An arginine on a loop of cobalamin biosynthesis protein CbiX, from a Planctomycetota bacterium, marked one end of the site, where it met several backbone groups and an aspartate of a 92-residue minibinder. The binder's second and third helices covered the neighbouring loops and an alanine-rich helical surface. Every structure and effect on binding described here was computed, not measured.

Target sequence: MLGILLVDHGSRRAEANAQLDDMAARVARLLPPGTPLATAHLDVCAPTIADGIAVLLARGCDELRVLLYFLSDGRHVREDIPGLVRAALAAHPQVRWSMGGALGPDDVLAQLMLARAGITPASSPP

Starting binder: GRRLSAREMLRRAERYLREMERLLRAGQYAELSRLFAEFQRLLARMAREYGPDDDDDDDDEDRRDQRVYERAYRARRRFARRVNEQLARQQQ

In silico complex, binder last:
Amino acid sequence: MLGILLVDHGSRRAEANAQLDDMAARVARLLPPGTPLATAHLDVCAPTIADGIAVLLARGCDELRVLLYFLSDGRHVREDIPGLVRAALAAHPQVRWSMGGALGPDDVLAQLMLARAGITPASSPP
Amino acid sequence: GRRLSAREMLRRAERYLREMERLLRAGQYAELSRLFAEFQRLLARMAREYGPDDDDDDDDEDRRDQRVYERAYRARRRFARRVNEQLARQQQ
């Protein structure tokens, strides 16, 4: 069973951490009903990556997809998160996992930026 | 209970790191994962209590605590790198 781990950096600000919960709800609506989804923060606050993985394992997930709520990632962040995931899964060698990339750059993100500024793109889809 | 000082939290973090590195070398992954979960929660608490602050008041005590937090964060980064090096290669 596939489980989703949505990860951000974490923040002291409750409003910023609540944005991850909002994004989790939005992602869940795009997935098959009942797909296990947990949030985690890289640093600063719970739930940690280990906490989020424990939630997904307790729900019977044997495959994980890590989603990054980062606009861009330095090579540093992309290298560290796999190590933290591997440490949390070290006792569960049967669990497969992979990690997506940061959100940008991407044409969809560029279109969103223009929309937020009230600018109509020069080329429209058919 | 009593709030731990930044130095007390760093000493705890360093004890976790030493034991986790020993367990990694020994291949004792069930215990490693359990200790790692505890370690991550300790670091999150350190970051919340002693990490970078919005306050513009830059006194010596705050800078000292921030350096302790930064040391623990760098140690976690080094541990994650060691885990990658060992476990990614042993996946054959």

Each mutant was built on and compared with the working design, the best one up to that point.

The first mutant, E49L+A88G, changed binder residues that only grazed target Arg12 and Arg86, respectively. Think of it as a predicted upgrade to binding, and both mutations were carried forward. The new residues stayed just as peripheral, while binder Gln91 gained contact with target Trp97. That may have helped, but neither mutation could be credited alone.

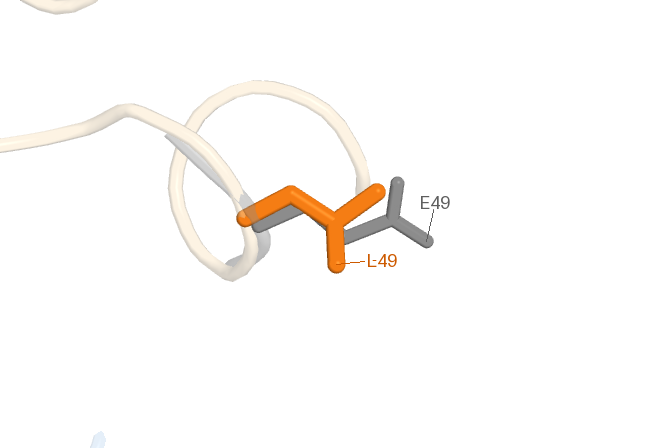
E49L, with the old side chain gray and the new one orange; target residues, blue in close-ups, were too distant to draw. Each close-up shows one of several predicted models, with close polar atoms joined by dashes; the text follows the consensus of the predictions, so the two can differ.

Y69F+Q91Y altered Tyr69, hydrogen-bonded to target Asp43, and Gln91, bonded to target Trp97. Predicted affinity came out about even, and the working design stood. Phe69 lost its hold, but Tyr91 lay against target Arg86 and Trp97, and binder Arg76 formed a salt bridge with target Asp43, possibly compensating.

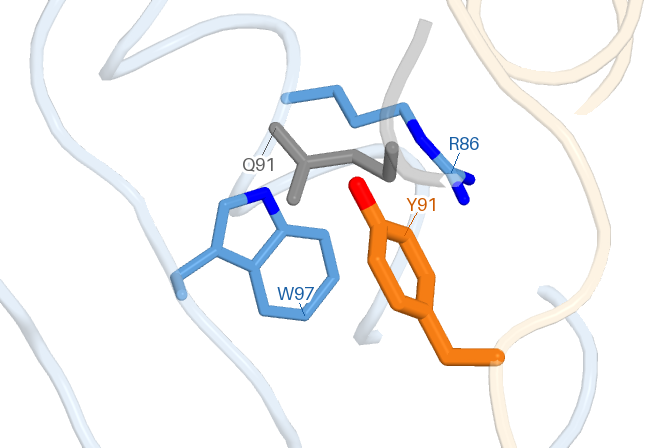
Q91Y beside target Arg86 and Trp97, with the old binder laid onto the new pose.

R76W+R77D replaced Arg76, which bonded to the backbone of target Leu42 and touched Leu84, and Arg77, which bonded to target His76. The pair seemed to leave modelled affinity far lower and was dropped. The binder could not be reliably placed. Bulk at 76 or a negative charge near target Asp80 may have been responsible.

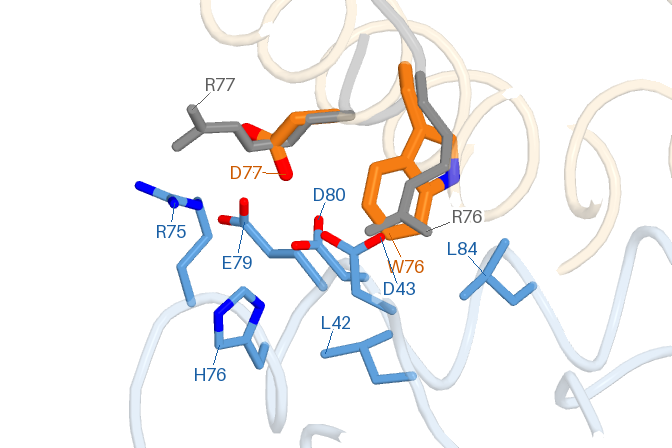
R76W+R77D among target Leu42, Asp43, His76, Asp80 and Leu84.

In E21R+R48A, Glu21 had no lasting target contact, and Arg48 bonded through its backbone to target Arg12. Modelling suggested that the binder retained its affinity, and neither mutation was kept. Ala48 made the same bond, which needed no long side chain.

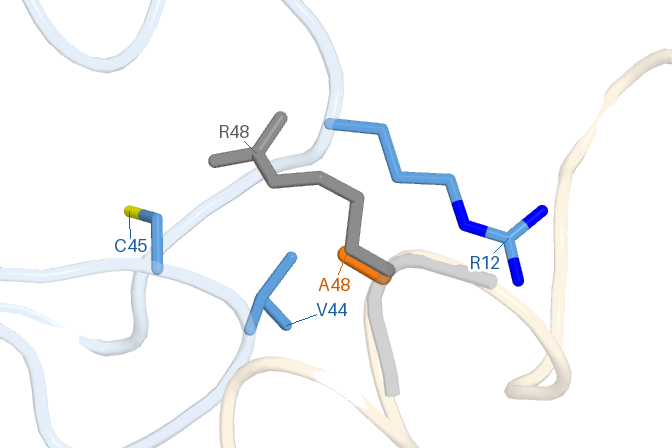
R48A with target Arg12, Val44 and Cys45.

N84R removed an asparagine in helix 3 that bonded to target Arg86 and the backbone of Glu79 and Gly83, and touched Pro82. This amounted to a large predicted downgrade and was discarded. No dependable binding geometry emerged. A short amide probably suited this close approach, whereas arginine brought length and a positive charge next to target Arg86.

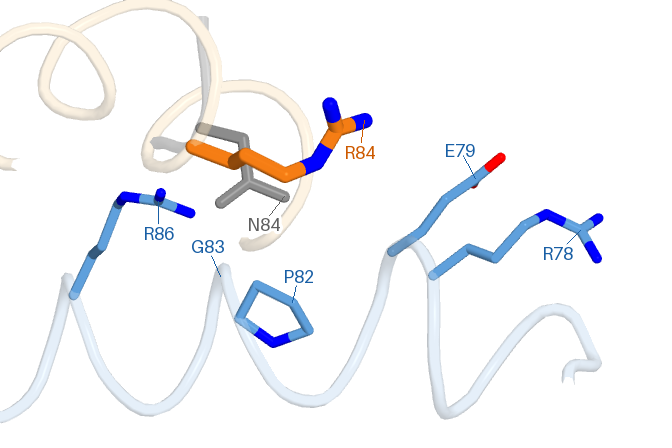
N84R with target Glu79, Pro82, Gly83 and Arg86.

F36S took away a ring in helix 2 that rested on target Ala50, Leu84, Ala87 and Ala88. Computed affinity came out about level, and Phe36 stayed. Ser36 reached only target Ala87, but binder Ser33 and Gln40 picked up target Ala88 and Leu84, perhaps covering for the ring.

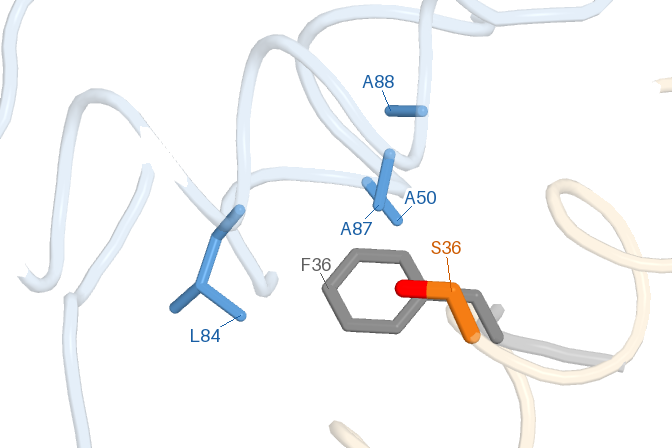
F36S facing target Ala50, Leu84, Ala87 and Ala88.

R76V+A80N changed Arg76, the partner of target Leu42 and Leu84, and Ala80, which sat against target Gly83. Predicted affinity appeared to end up far lower, so the mutant was set aside. Asn80 bonded to the backbone of target Glu79, Asp80 and Leu84, while Val76 held nothing. Losing the arginine's reach was a plausible cause, though crowding at 80 could not be excluded.

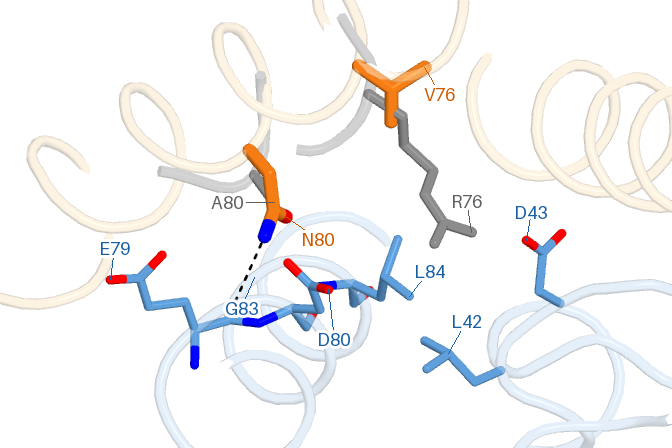
R76V+A80N with target Leu42, Glu79, Asp80, Gly83 and Leu84.

S33L+R77N replaced Ser33, bonded to the backbone of target Ala87 and Ala91, and Arg77, bonded to target His76. Modelling indicated a large loss of affinity, and the pair was rejected. The binder's placement became uncertain. Leucine lacks the hydroxyl that engaged the end of the target helix, but either mutation could have done the damage.

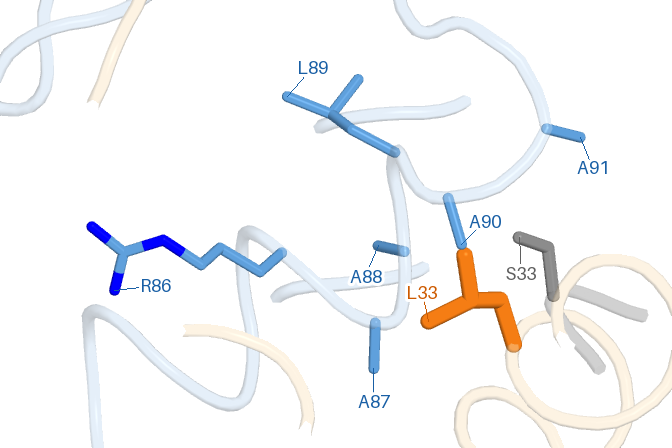
S33L near target Ala87, Ala88, Ala90 and Ala91, with the mutant laid onto the earlier design's pose.

A37T+A44Y enlarged Ala37, at the fringe of target Ala50, and Ala44, nestled against target Val44 and Cys45. It counted as a predicted downgrade and was not kept. Thr37 remained marginal, while Tyr44 bonded to the backbone of target His41, Leu42 and Asp43. Binder Gln40 lost its bond to target Ala50, suggesting that the added bulk shifted helix 2.

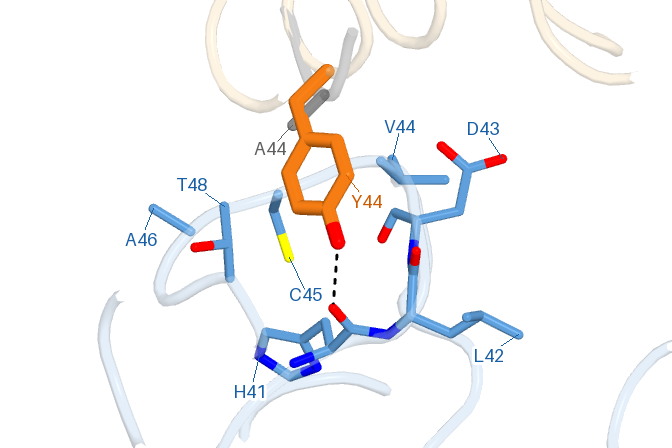
A44Y beside target His41 through Ala46 and Thr48.

R48E reversed the charge of the residue whose backbone bonded to target Arg12. Set against the working design, its predicted affinity was about even, and it was not adopted. Glu48 preserved the bond, consistent with a contact indifferent to the side chain.

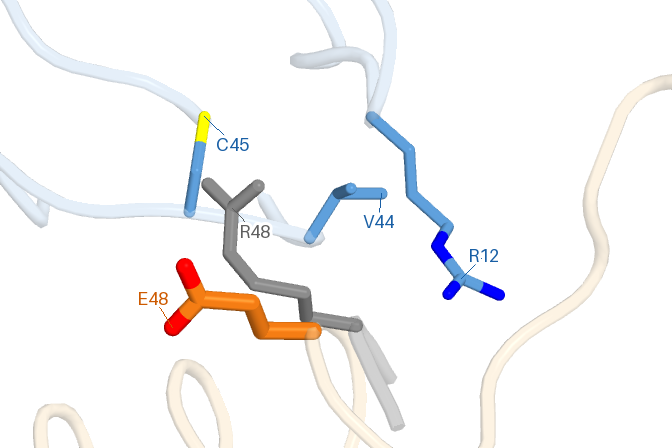
R48E with target Arg12, Val44 and Cys45.

A47G trimmed Ala47, which leaned on target Val44 and bonded through its backbone to target Arg12. It seemed to leave computed affinity higher and joined the working design. Gly47 only skimmed those residues, binder Arg77 moved near the like-charged target Arg75, and the contact with target Trp97 vanished. These changes did not explain the gain.

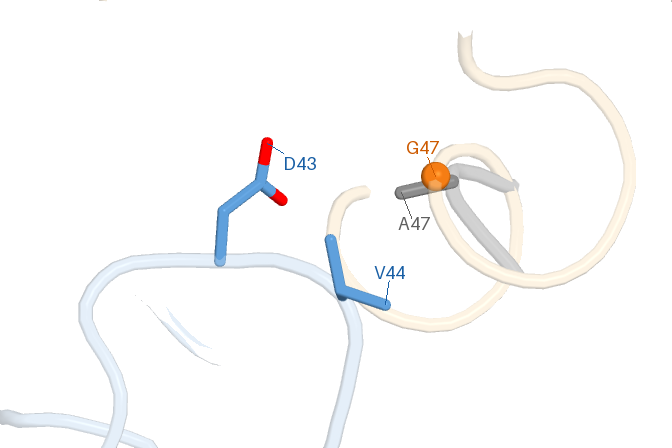
A47G beside target Asp43 and Val44.

A30E+R48D changed Ala30, which scarcely reached target Ala91, and Arg48, now touching target Val44 as well as Arg12. In the model the binder retained its affinity, and the working design stood. Glu30 settled against target Ala91, and Asp48 added a backbone-to-backbone bond with target Val44, apparently without net benefit.

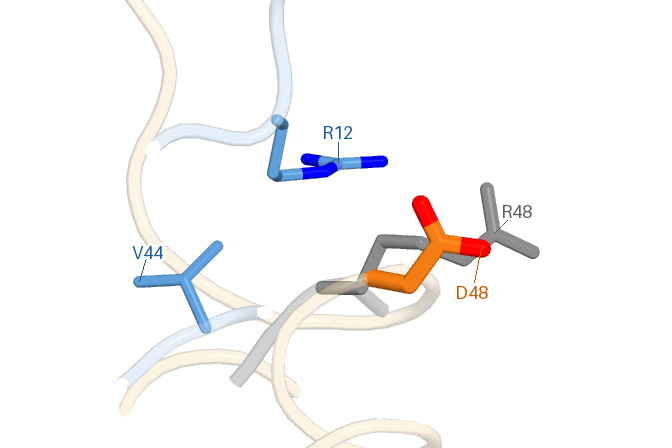
R48D with target Arg12 and Val44.

Y73F+L87Y altered Tyr73, which touched target Asp43 and bonded to His76, and Leu87, which lay on target Arg86 and Ala90. The prediction was a downgrade to binding, and both were dropped. Phe73 kept only target Asp43 and Tyr87 only target Arg86, so either lost contact might have mattered.

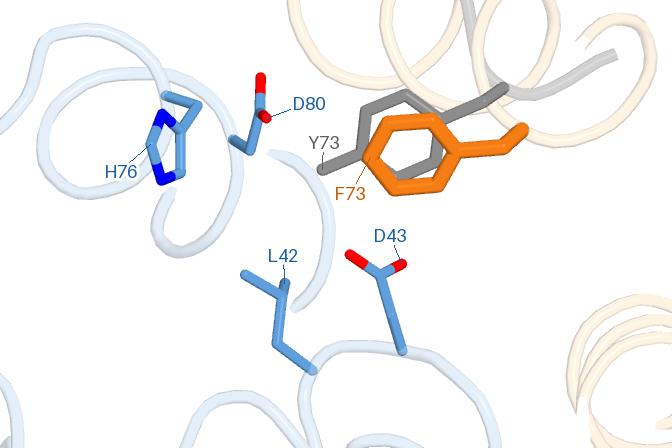
Y73F among target Leu42, Asp43, His76 and Asp80.

R41M+R77M neutralized Arg41, salt-bridged to target Asp51, and Arg77, then lying against target Arg75. Predicted affinity came out behind, and both arginines stayed. Met41 only brushed target Thr48 and Asp51, while Met77 touched target Asp80. The lost salt bridge may have outweighed any relief from repulsion.

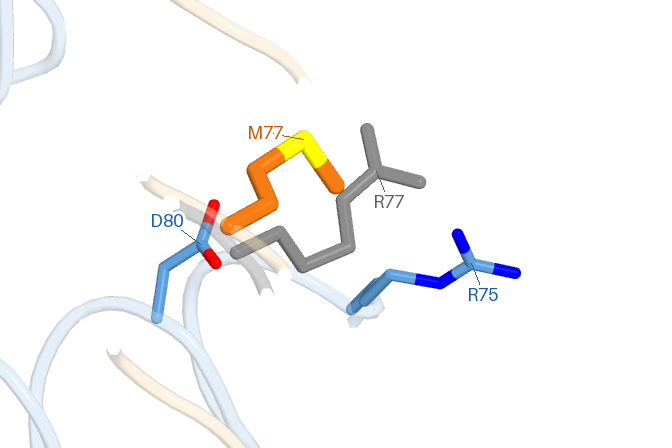
R77M with target Arg75 and Asp80.

R48E+V68L revisited Arg48, in contact with target Arg12 and Val44, along with Val68, which had no stable target partner. The pair appeared to leave modelled affinity higher and was carried forward. Glu48 kept target Arg12, bonded backbone to backbone with Val44 and touched Cys45, and binder Arg77 regained target His76. Leu68 remained off the interface. Since R48E alone had been neutral, the gain may have depended on Leu68 or the earlier A47G.

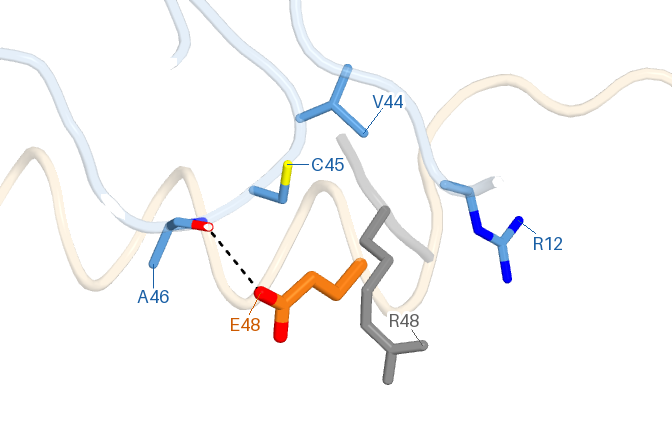
R48E with target Arg12, Val44, Cys45 and Ala46.

Y16M changed a helix 1 residue with no persistent target contact. Modelling suggested that affinity was retained, and Tyr16 stayed. Met16 was likewise outside the interface, probably explaining the lack of effect.

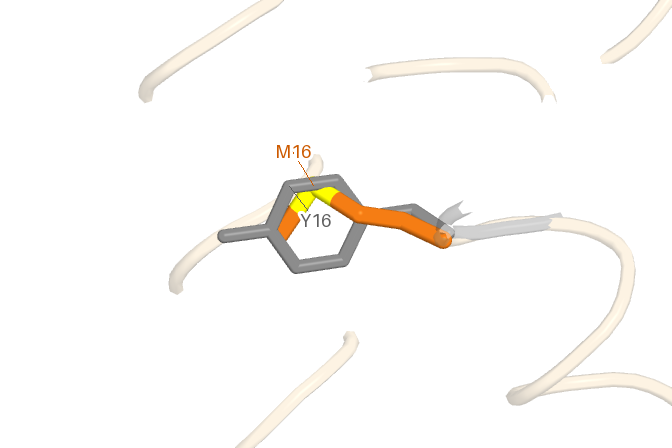
Y16M, with no target residue near enough to draw.

P52Y+V83E replaced Pro52, a loop residue just within reach of target Arg12, and Val83, seated on target Gly83, Arg86 and Ala87. Think of it as a large predicted downgrade, and it was discarded. No trustworthy arrangement of the complex was found. A charge on that largely nonpolar patch was probably costly, though the loop mutation may have contributed.

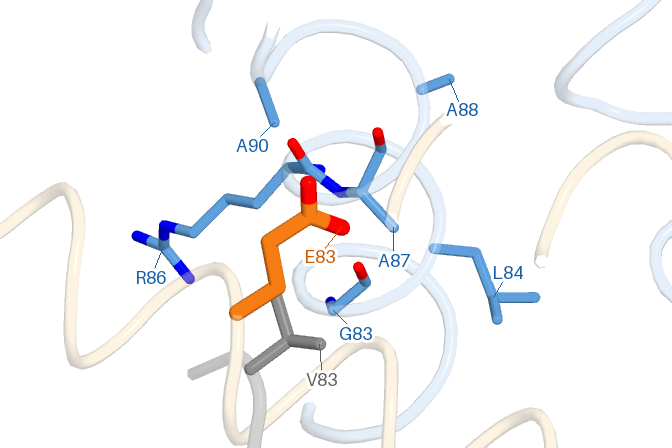
V83E near target Gly83, Arg86 and Ala87, with the mutant laid onto the earlier design's pose.

The best design overall carried A47G+R48E+E49L+V68L+A88G. It was predicted to bind far better than the start, with a confidently modelled interface.

Final binder: GRRLSAREMLRRAERYLREMERLLRAGQYAELSRLFAEFQRLLARMGELYGPDDDDDDDDEDRRDQRLYERAYRARRRFARRVNEQLGRQQQ

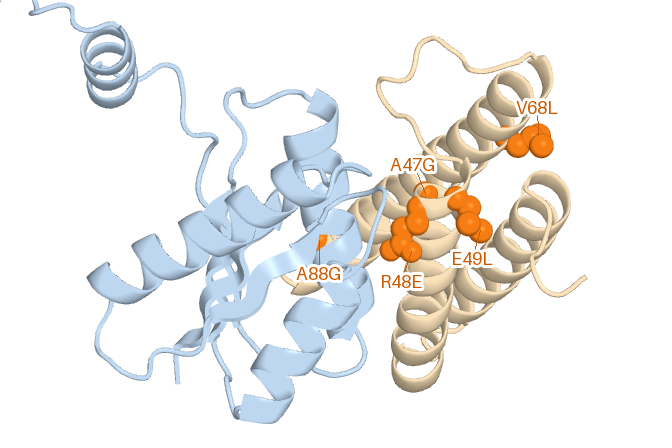
The final complex, with the target pale blue, the binder pale orange and side chains that differ from the start as orange spheres.

The predictions favored a helix 3 that kept a short amide at 84 for the target backbone, a compact hydrophobic residue at 83, alanine at 80, and arginines at 76 and 77 reaching target Leu42 and His76, supported by binder Tyr73 and Leu87. On helix 2 they favored a small hydroxyl at 33, a positive charge at 41 opposite target Asp51, and a small residue at 44. Of these, only Asn84 was tested alone, so the rest were inferred from pairs.

Target Arg12 and Arg13 were held by binder backbone groups and the loop residues Asp53 and Asp54. Binder positions 36 and 48 tolerated very different side chains, and each predicted gain included a mutation at 47, 48 or 49, near the end of helix 2. The predictions argued against stripping the binder's arginines at 41, 76 and 77, and against adding bulk or charge where small residues met the target closely, even when new hydrogen bonds appeared.